The binder covers a patch of transaldolase from Desulfovibrionaceae where helices and loops meet, a surface that mixes acidic side chains with exposed methionine and tyrosine. The binder itself is a 74-residue minibinder that lays two helices and a loop across this patch.

Target sequence: MQIFLEPMTIYEVSDALNYKLIDGVNLCSDLGDHDQSSFDETIIKIAKMINGPVFVSITGSTADEMLESARKTLKLGPNVVLKVKANLEGLKTLKTLSEQNINANMTSIENPVQAAMAVRANAKFVTISNKKTNTAECGRFELIKSTSQIFQTVDNKQHKTQIVVSGFESGLTGNNKVTEAIMAGADAISVSYDLLIRLAQNQ

Starting binder sequence: SSSLTPEERRELSDYIRRFLKRWRRGSEDPDGPIKMSEADIEALHDVVRRIFPQFRNLPLEEFKRIYNRVKREL

In silico complex, binder last:
Amino acid sequence: MQIFLEPMTIYEVSDALNYKLIDGVNLCSDLGDHDQSSFDETIIKIAKMINGPVFVSITGSTADEMLESARKTLKLGPNVVLKVKANLEGLKTLKTLSEQNINANMTSIENPVQAAMAVRANAKFVTISNKKTNTAECGRFELIKSTSQIFQTVDNKQHKTQIVVSGFESGLTGNNKVTEAIMAGADAISVSYDLLIRLAQNQ
Amino acid sequence: SSSLTPEERRELSDYIRRFLKRWRRGSEDPDGPIKMSEADIEALHDVVRRIFPQFRNLPLEEFKRIYNRVKREL
């Protein structure tokens, strides 16, 4: 079981590393950086601080645009792992990155077949949000469980793709449903600092 | 009077603002008012004191004043 931090500041990364609580960092767009250059500098700093993956979203509407974004983003650190959206252009991008032996995390998975396609394209990670969508017929835990079961039958042949669950509710007090995600088959959780500390302190 | 420099007040306000936006987005009613209990606000104060060296000794009352000002701005 791996634990990834979704930080809001670099101080949160430093503190989590000091307590050896995390295996990687999942960067969201809201670290408070006011432009791309400032965000790139933050990525570089974080990538030097940790020996695990640093997940960074790429941009673009087409695979060509996504691949250009990927080239720029990979320069920011050897442990940067690209987050690629689960759509047709993203799957095309993922396949190209895999052919170059570049690790990727396919995000915004809405059904288990999308996750299976990511495995067949040799994704290192897939990310399932714990937040429900308006069109979901089943709970997010059923999506996690179904994806885990399908992964037992899909042959990647190169490596086992890891299921990352993100999108847990903020909660300084109260139920966060992390245990249910793990029991459903998550290989890793992606959590905010406030949630991470609450889980560690059992308070 | 405040024990924080203008730069420290800005830094703390920015962190609280980003936290509250994420809190609201992750709530059951993301378009509604921000609902944090007194216990949640005190827990946030503890987080701030833990992660920011410059706020290690920040009194709860001063934190709450800044918190309430930021909350009103949202």
């Amino acid at each position: 079981m791996q634990i990834f931090l979704e930080p809001m500041t670099i101080y949160e990364v430093s503190d989590a590393l000091n307590y050896k609580l995390i295996d990687g960092v999942n960067l969201c767009s809201d670290l408070g950086d006011h432009d791309q250059s400032s965000f790139d500098e933050t990525i570089i700093k974080i990538a030097k601080m940790i020996n695990g993956p640093v997940f960074v979203s790429i941009t673009g509407s087409t695979a060509d645009e996504m691949l250009e974004s990927a080239r720029k983003t990979l320069k920011l650190g050897p442990n940067v792992v690209l987050k690629v959206k689960a759509n047709l252009e993203g799957l095309k991008t993922l396949k190209t990155l895999s052919e170059q032996n570049i690790n990727a995390n396919m995000t915004s998975i809405e059904n288990p077949v999308q996750a299976a396609m990511a495995v067949r394209a040799n994704a290192k990670f897939v990310t399932i949000s714990n937040k429900k969508t308006n069109t979901a017929e089943c709970g997010r835990f059923e999506l996690i469980k179904s994806t885990s079961q399908i992964f037992q039958t899909v042959d990647n042949k190169q490596h086992k793709t890891q299921i990352v669950v993100s999108g847990f509710e903020s909660g300084l007090t109260g139920n966060n449903k992390v245990t249910e995600a793990i029991m459903a088959g998550a290989d890793a959780i992606s959590v905010s600092y406030d949630l991470l500390i609450r889980l560690a302190q059992n308070q | 009077s405040s024990s924080l420099t203008p730069e420290e007040r800005r830094e703390l306000s920015d962190y609280i603002r980003r936290f509250l936006k994420r809190w609201r987005r992750g709530s059951e009613d993301p378009d509604g008012p921000i609902k944090m209990s007194e216990a949640d606000i005190e827990a946030l104060h503890d987080v701030v004191r833990r992660i920011f060296p410059q706020f290690r000794n920040l009194p709860l009352e001063e934190f709450k004043r800044i918190y309430n000002r930021v909350k009103r701005e949202l």

All structures and outcomes here are computed rather than measured, so read every effect on binding as a prediction.

At the start, the binder's first helix gathers Tyr15, Arg18, Phe19 and Arg22 around target Met8, while its Arg22 and Arg25 form salt bridges with target Asp194 and Asp30, respectively. The second helix lies against target Asp15, Leu172 and Tyr193, and the following loop meets target Tyr11. Each candidate is made from the best design so far, the incumbent, and compared with it.

## Candidate 1: R50L

Checked in silico, R50L looks like a large downgrade. Arg50, on the binder's second helix, rests against target Asp15 and Tyr193. Leucine is shorter and uncharged, so it may give up a useful attraction to the aspartate. That is an inference, as the candidate has no reliable modeled pose. The starting design stays.

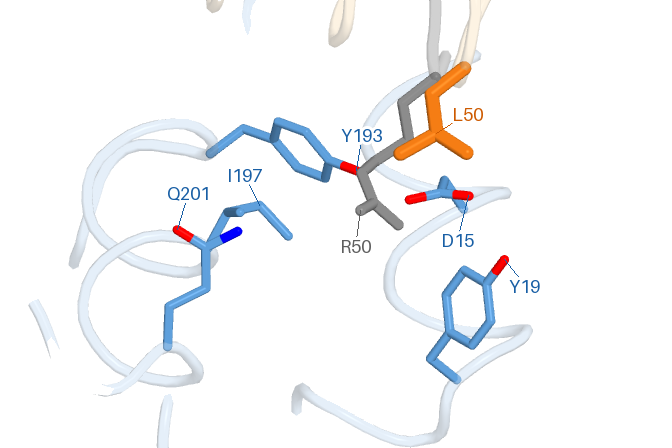
R50L near target Asp15, Tyr19 and Tyr193, with the old side chain in gray, the new one in orange and target residues in blue. These views use one predicted model apiece and draw its polar contacts as dashes; only those that persist from model to model count as bonds in the text.

## Candidate 2: R18H, R50Y, I51A

With R18H, R50Y and I51A, binding is predicted to be much looser than the incumbent's. Binder Arg18 normally hydrogen-bonds to the backbone of target Met8, and binder Ile51 fits against target Glu12, Asp15 and Tyr193. The mutations remove arginines from both helices and trim away hydrophobic bulk. No dependable pose emerges to show which loss matters, and none of the mutations is kept.

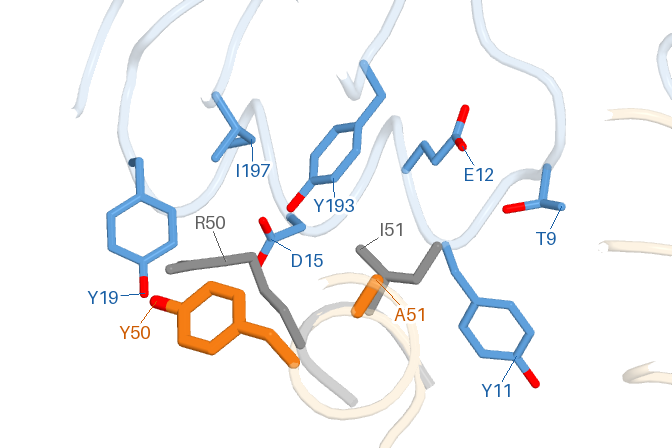
R50Y and I51A laid onto the incumbent's pose, near target Glu12, Asp15 and Tyr193.

## Candidate 3: Y15D, R25H, P53Y

Against the incumbent, Y15D, R25H and P53Y are predicted to make a far poorer binder. Binder Tyr15 covers target Met8 and Thr9 and hydrogen-bonds to target Glu12, which an aspartate could repel. Binder Arg25's salt bridge to target Asp30 is also at risk, as is the fit of loop residue Pro53 against target Tyr11. The candidate cannot be placed with confidence and is dropped.

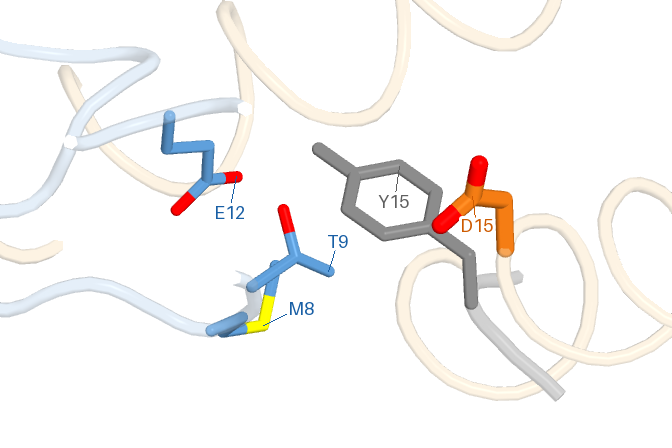
Y15D laid onto the incumbent's pose, beside target Met8, Thr9 and Glu12.

## Candidate 4: R50K

For R50K, predicted affinity is similar to the incumbent's. The new lysine forms a salt bridge with target Asp15 and trades arginine's contact with target Tyr193 for packing and a hydrogen bond with target Tyr19. Set beside the leucine result, this suggests that a long, positive side chain matters more than which tyrosine it touches. The incumbent keeps its arginine.

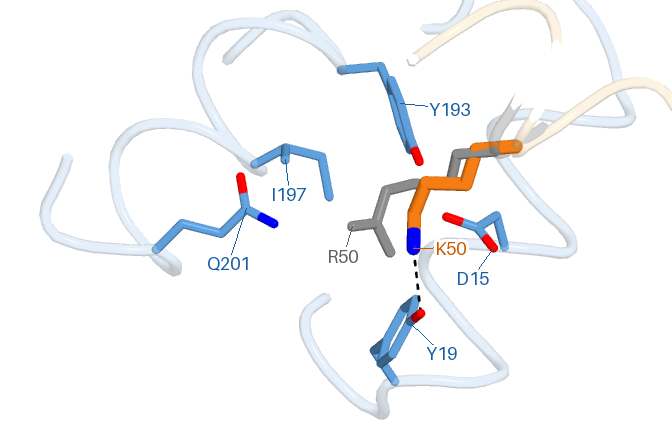
R50K among target Asp15, Tyr19 and Tyr193.

## Candidate 5: R22K, R50N, Q54I

With R22K, R50N and Q54I, computed affinity decreases. Lysine keeps the charge of binder Arg22 but lacks the broad guanidinium group that pairs with target Asp194. Asparagine removes the charge near target Asp15, while Gln54, in the binder's loop, only grazes target Tyr11. The arginine losses are the likelier causes, though there is no trustworthy pose to check. The incumbent stands.

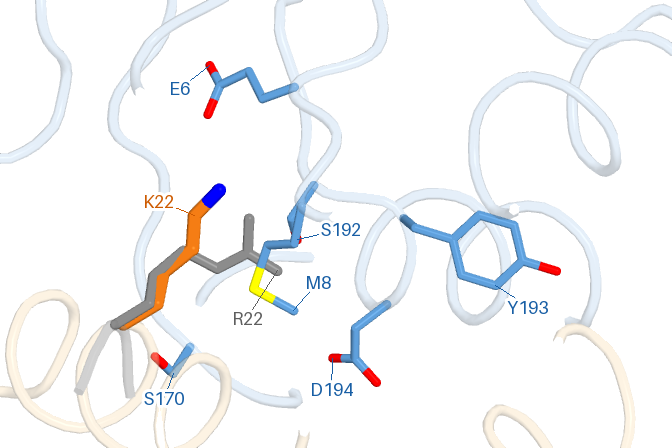
R22K near target Met8, Ser192 and Asp194.

## Candidate 6: A43L

In the model, A43L seems to help binding greatly. On the binder's second helix, Ala43 touches target Leu172, whereas the longer leucine lies against target Arg198, whose hydrocarbon stem can suit a nonpolar neighbor.

Elsewhere, binder Trp23 and Gly26 gain backbone hydrogen bonds with target Ser170, and binder Val47 reaches target Asp194, although binder Pro53 leaves target Tyr11. The benefit may therefore come partly from reseating the binder. This candidate becomes the incumbent.

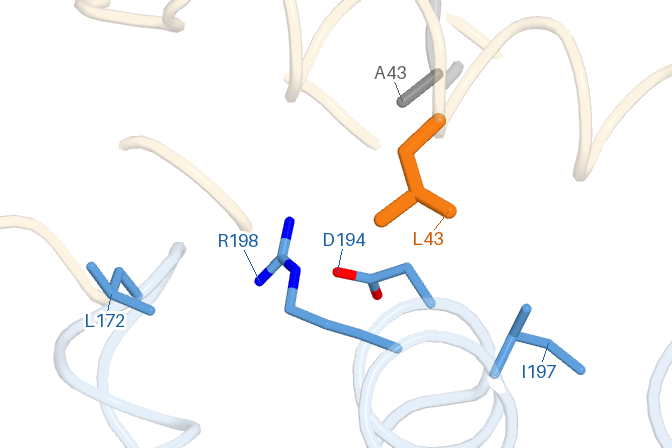
A43L beside target Leu172, Asp194, Ile197 and Arg198.

## Candidate 7: F19Y, D29N, R50K

In silico, the combination of F19Y, D29N and R50K looks like a downgrade. The binder's new Tyr19 keeps phenylalanine's packing against target Met8 and Asp194 and adds a hydrogen bond to the latter. Binder Lys50 again bonds with target Asp15 and Tyr19, while loop position 29 loses a faint contact with target Lys132.

However, packing disappears between binder Tyr15 and target Glu12, and between binder Val47 and target Asp194. The added polar bonds may not repay that loss. The A43L design stays.

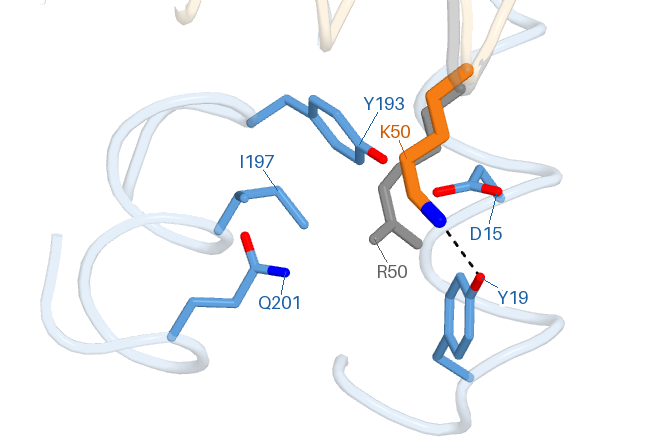
R50K with target Asp15, Tyr19, Tyr193 and Ile197.

## Candidate 8: F19Q, W23L, S27T

F19Q, W23L and S27T together are expected to loosen binding sharply. The first helix loses aromatic rings at Phe19, which meets target Met8 and Asp194, and at Trp23, which lies over target Ser170 and Gly171. Binder loop residue Ser27 hardly reaches the target, so the lost ring surface is the more plausible cause. The candidate finds no convincing pose and is set aside.

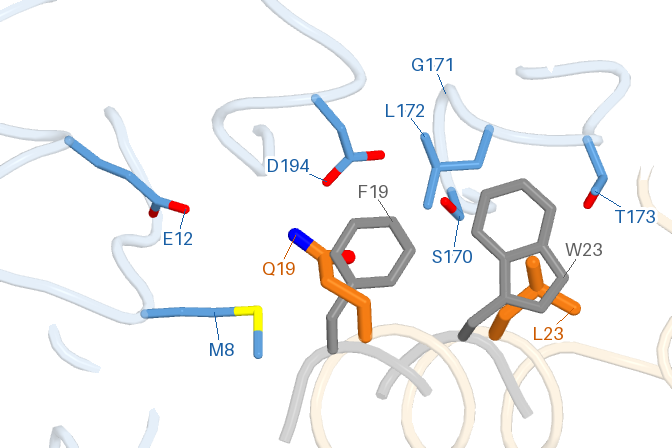
W23L and F19Q near target Met8, Ser170, Gly171 and Asp194.

## Candidate 9: G26L

G26L is predicted to leave the design a poorer binder than the incumbent. Gly26, at the end of the binder's first helix, shares a backbone-to-backbone hydrogen bond with target Ser170. Leucine gains packing against target Lys131 and Gly167, but that bond goes, as do those from binder Trp23 to target Ser170 and binder Arg18 to target Asp30. Binder Glu28 also approaches the like-charged target Glu169. Here the extra bulk appears to cost more than it brings, and the incumbent holds.

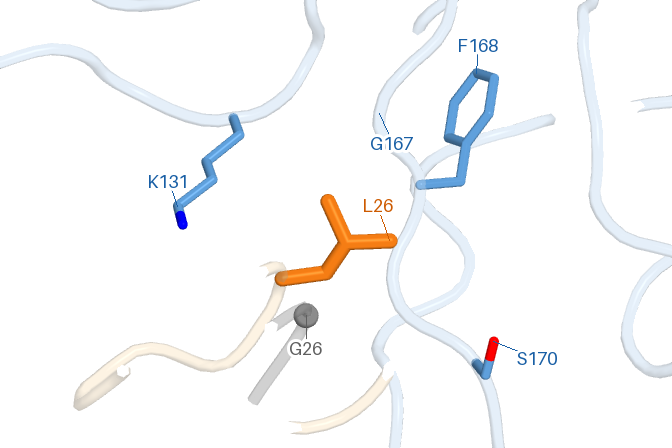
G26L beside target Lys131, Gly167 and Ser170.

## Candidate 10: E11S, R22Q, E28W

For E11S, R22Q and E28W, modeled affinity is much lower. Binder Glu11, in the first helix, and Glu28, in the loop after it, only skim the target. Binder Arg22 is central, touching target Met8 and Asp30 and forming a salt bridge with target Asp194 that neutral glutamine cannot reproduce. R22Q is the natural suspect, but it is not tested alone and the pose is uncertain. Nothing carries forward.

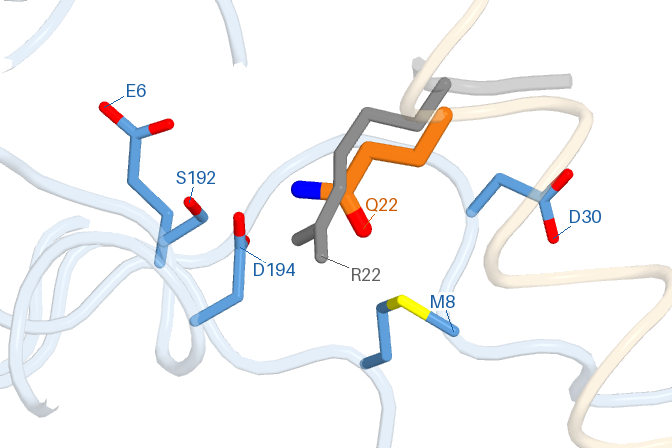
R22Q among target Met8, Asp30 and Asp194.

## Candidate 11: E11Y, R22H, L43R

With E11Y, R22H and L43R, predicted affinity falls. The new tyrosine remains peripheral. Binder His22 still touches target Met8 but loses target Asp30 and Asp194. Binder Arg43 hydrogen-bonds to target Gln203, yet brings positive charge next to target Arg198. Despite some new contacts elsewhere, binder Tyr15 also loses packing against target Met8 and Glu12. Poorer charge matching plausibly contributes, and the incumbent remains.

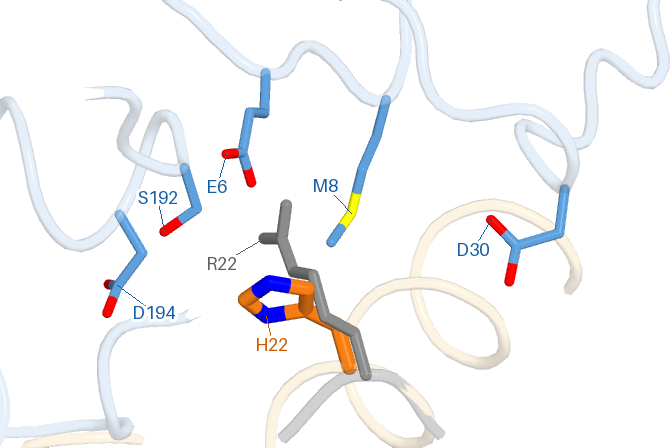
R22H near target Met8, Asp30 and Asp194.

## Candidate 12: E8A, G26L, V47N

Modeled together, E8A, G26L and V47N seem to help binding a great deal. Position 8, on the binder's first helix, has no lasting target contact before or after. On the second helix, Asn47 keeps valine's contact with target Tyr193 but not with target Asp194. Binder Leu26 now rests against target Gly167 while preserving the backbone bond to target Ser170.

The binder's Phe52 and Pro53 gain contacts with target Thr9 and Tyr11, respectively, while its Arg50 leaves target Tyr193 and Ile197 and its Glu28 again nears target Glu169. Since G26L alone is unfavorable, one or both companions must matter, perhaps by letting leucine fit without breaking the backbone bonds. The contacts do not reveal how. All three mutations join A43L in the new incumbent.

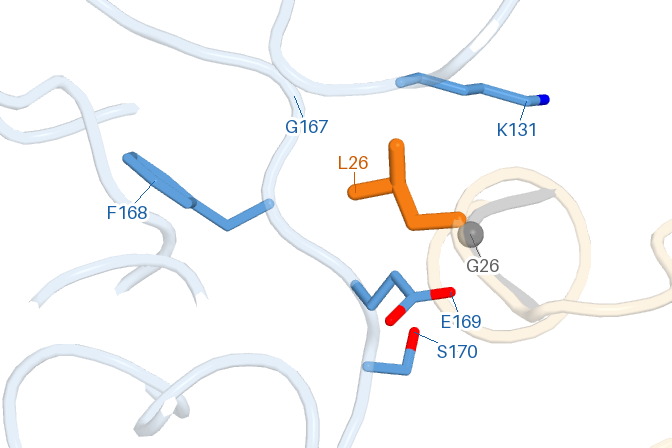
G26L with target Gly167, Glu169 and Ser170.

## Candidate 13: F52W

Checked computationally, F52W looks like a wash. In the binder's loop, either ring lies against target Thr9 and Tyr11. The larger tryptophan finds no new partner, suggesting that phenylalanine already covers the useful surface. The incumbent keeps Phe52.

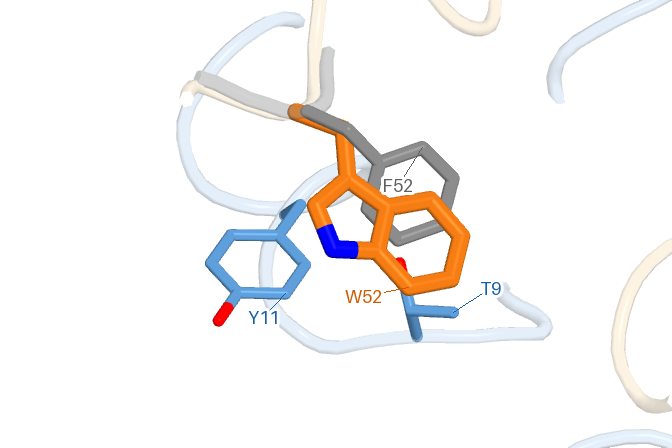
F52W against target Thr9 and Tyr11.

## Candidate 14: R22K, W23Y, I51R

R22K, W23Y and I51R are predicted to give a much looser complex. Binder Arg22 now bonds to the backbone of target Glu6 and pairs with target Asp30, an arrangement lysine may struggle to copy. Tyrosine offers less surface than binder Trp23 to target Ser170, Gly171 and Arg198. Arginine could attract target Glu12 and Asp15, but may fit poorly where compact binder Ile51 sits against target Tyr11 and Tyr193. Without a reliable pose these remain possibilities, and the incumbent is unchanged.

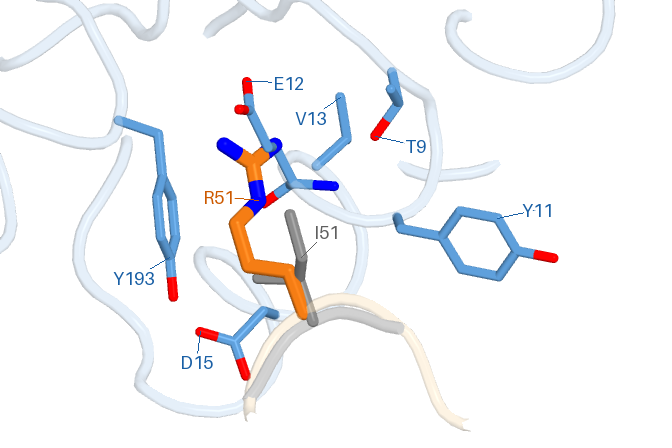
I51R laid onto the incumbent's pose, among target Tyr11, Glu12, Asp15 and Tyr193.

## Candidate 15: R18Y, R25H, N47W

Against the incumbent, R18Y, R25H and N47W are predicted to yield a far poorer binder. Binder Tyr18 loses arginine's hydrogen bonds to the backbone of target Met8 and Asp30 and scarcely reaches the surface. Binder His25 keeps a backbone bond with target Lys131 but loses the salt bridge to target Asp30.

Binder Trp47 spreads over target Tyr193, Asp194 and Ile197, and binder Arg22 gains a salt bridge with target Glu6. These gains apparently cannot offset the losses, which also include binder Leu26's bond to target Ser170 and binder Leu43's contact with target Arg198. The candidate is not kept.

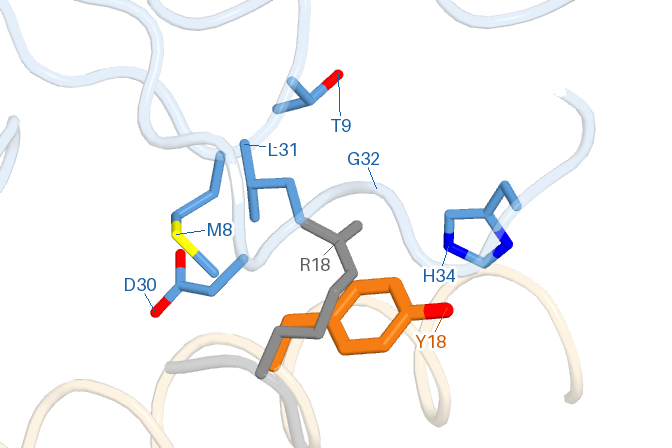
R18Y near target Met8, Asp30, Leu31, Gly32 and His34.

## What this target wants

The best design is candidate 12, which carries E8A, G26L, A43L and V47N. It has a confidently modeled interface and is predicted to bind far better than the start.

Final binder sequence: SSSLTPEARRELSDYIRRFLKRWRRLSEDPDGPIKMSEADIELLHDNVRRIFPQFRNLPLEEFKRIYNRVKREL

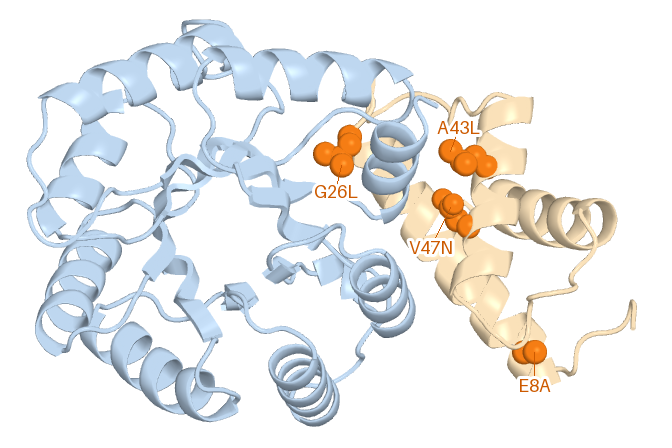
The whole final complex, with the target in pale blue, the binder in pale orange and the side chains changed by E8A, G26L, A43L and V47N as orange spheres.

On the binder's first helix, the predictions favor aromatic rings at positions 15 and 19 around target Met8, tryptophan at 23 over the target's Ser170 loop, and arginines at 18, 22 and 25 to engage target Asp30 and the nearby backbone. These positions change only alongside others, so their individual importance is inferred. Leucine at 26 is favored only in combination, in a design that preserves the backbone bonds to target Ser170.

On the second helix, the clearest preference is for leucine over alanine at 43, against target Arg198. The predictions also favor arginine or lysine at 50, near target Asp15, and designs that retain isoleucine at 51. Asparagine is accommodated at 47, and either phenylalanine or tryptophan serves at loop position 52.

The models argue against stripping out the interface arginines, shrinking the central hydrophobic side chains, putting positive charge beside target Arg198, or adding bulk at the expense of backbone hydrogen bonds.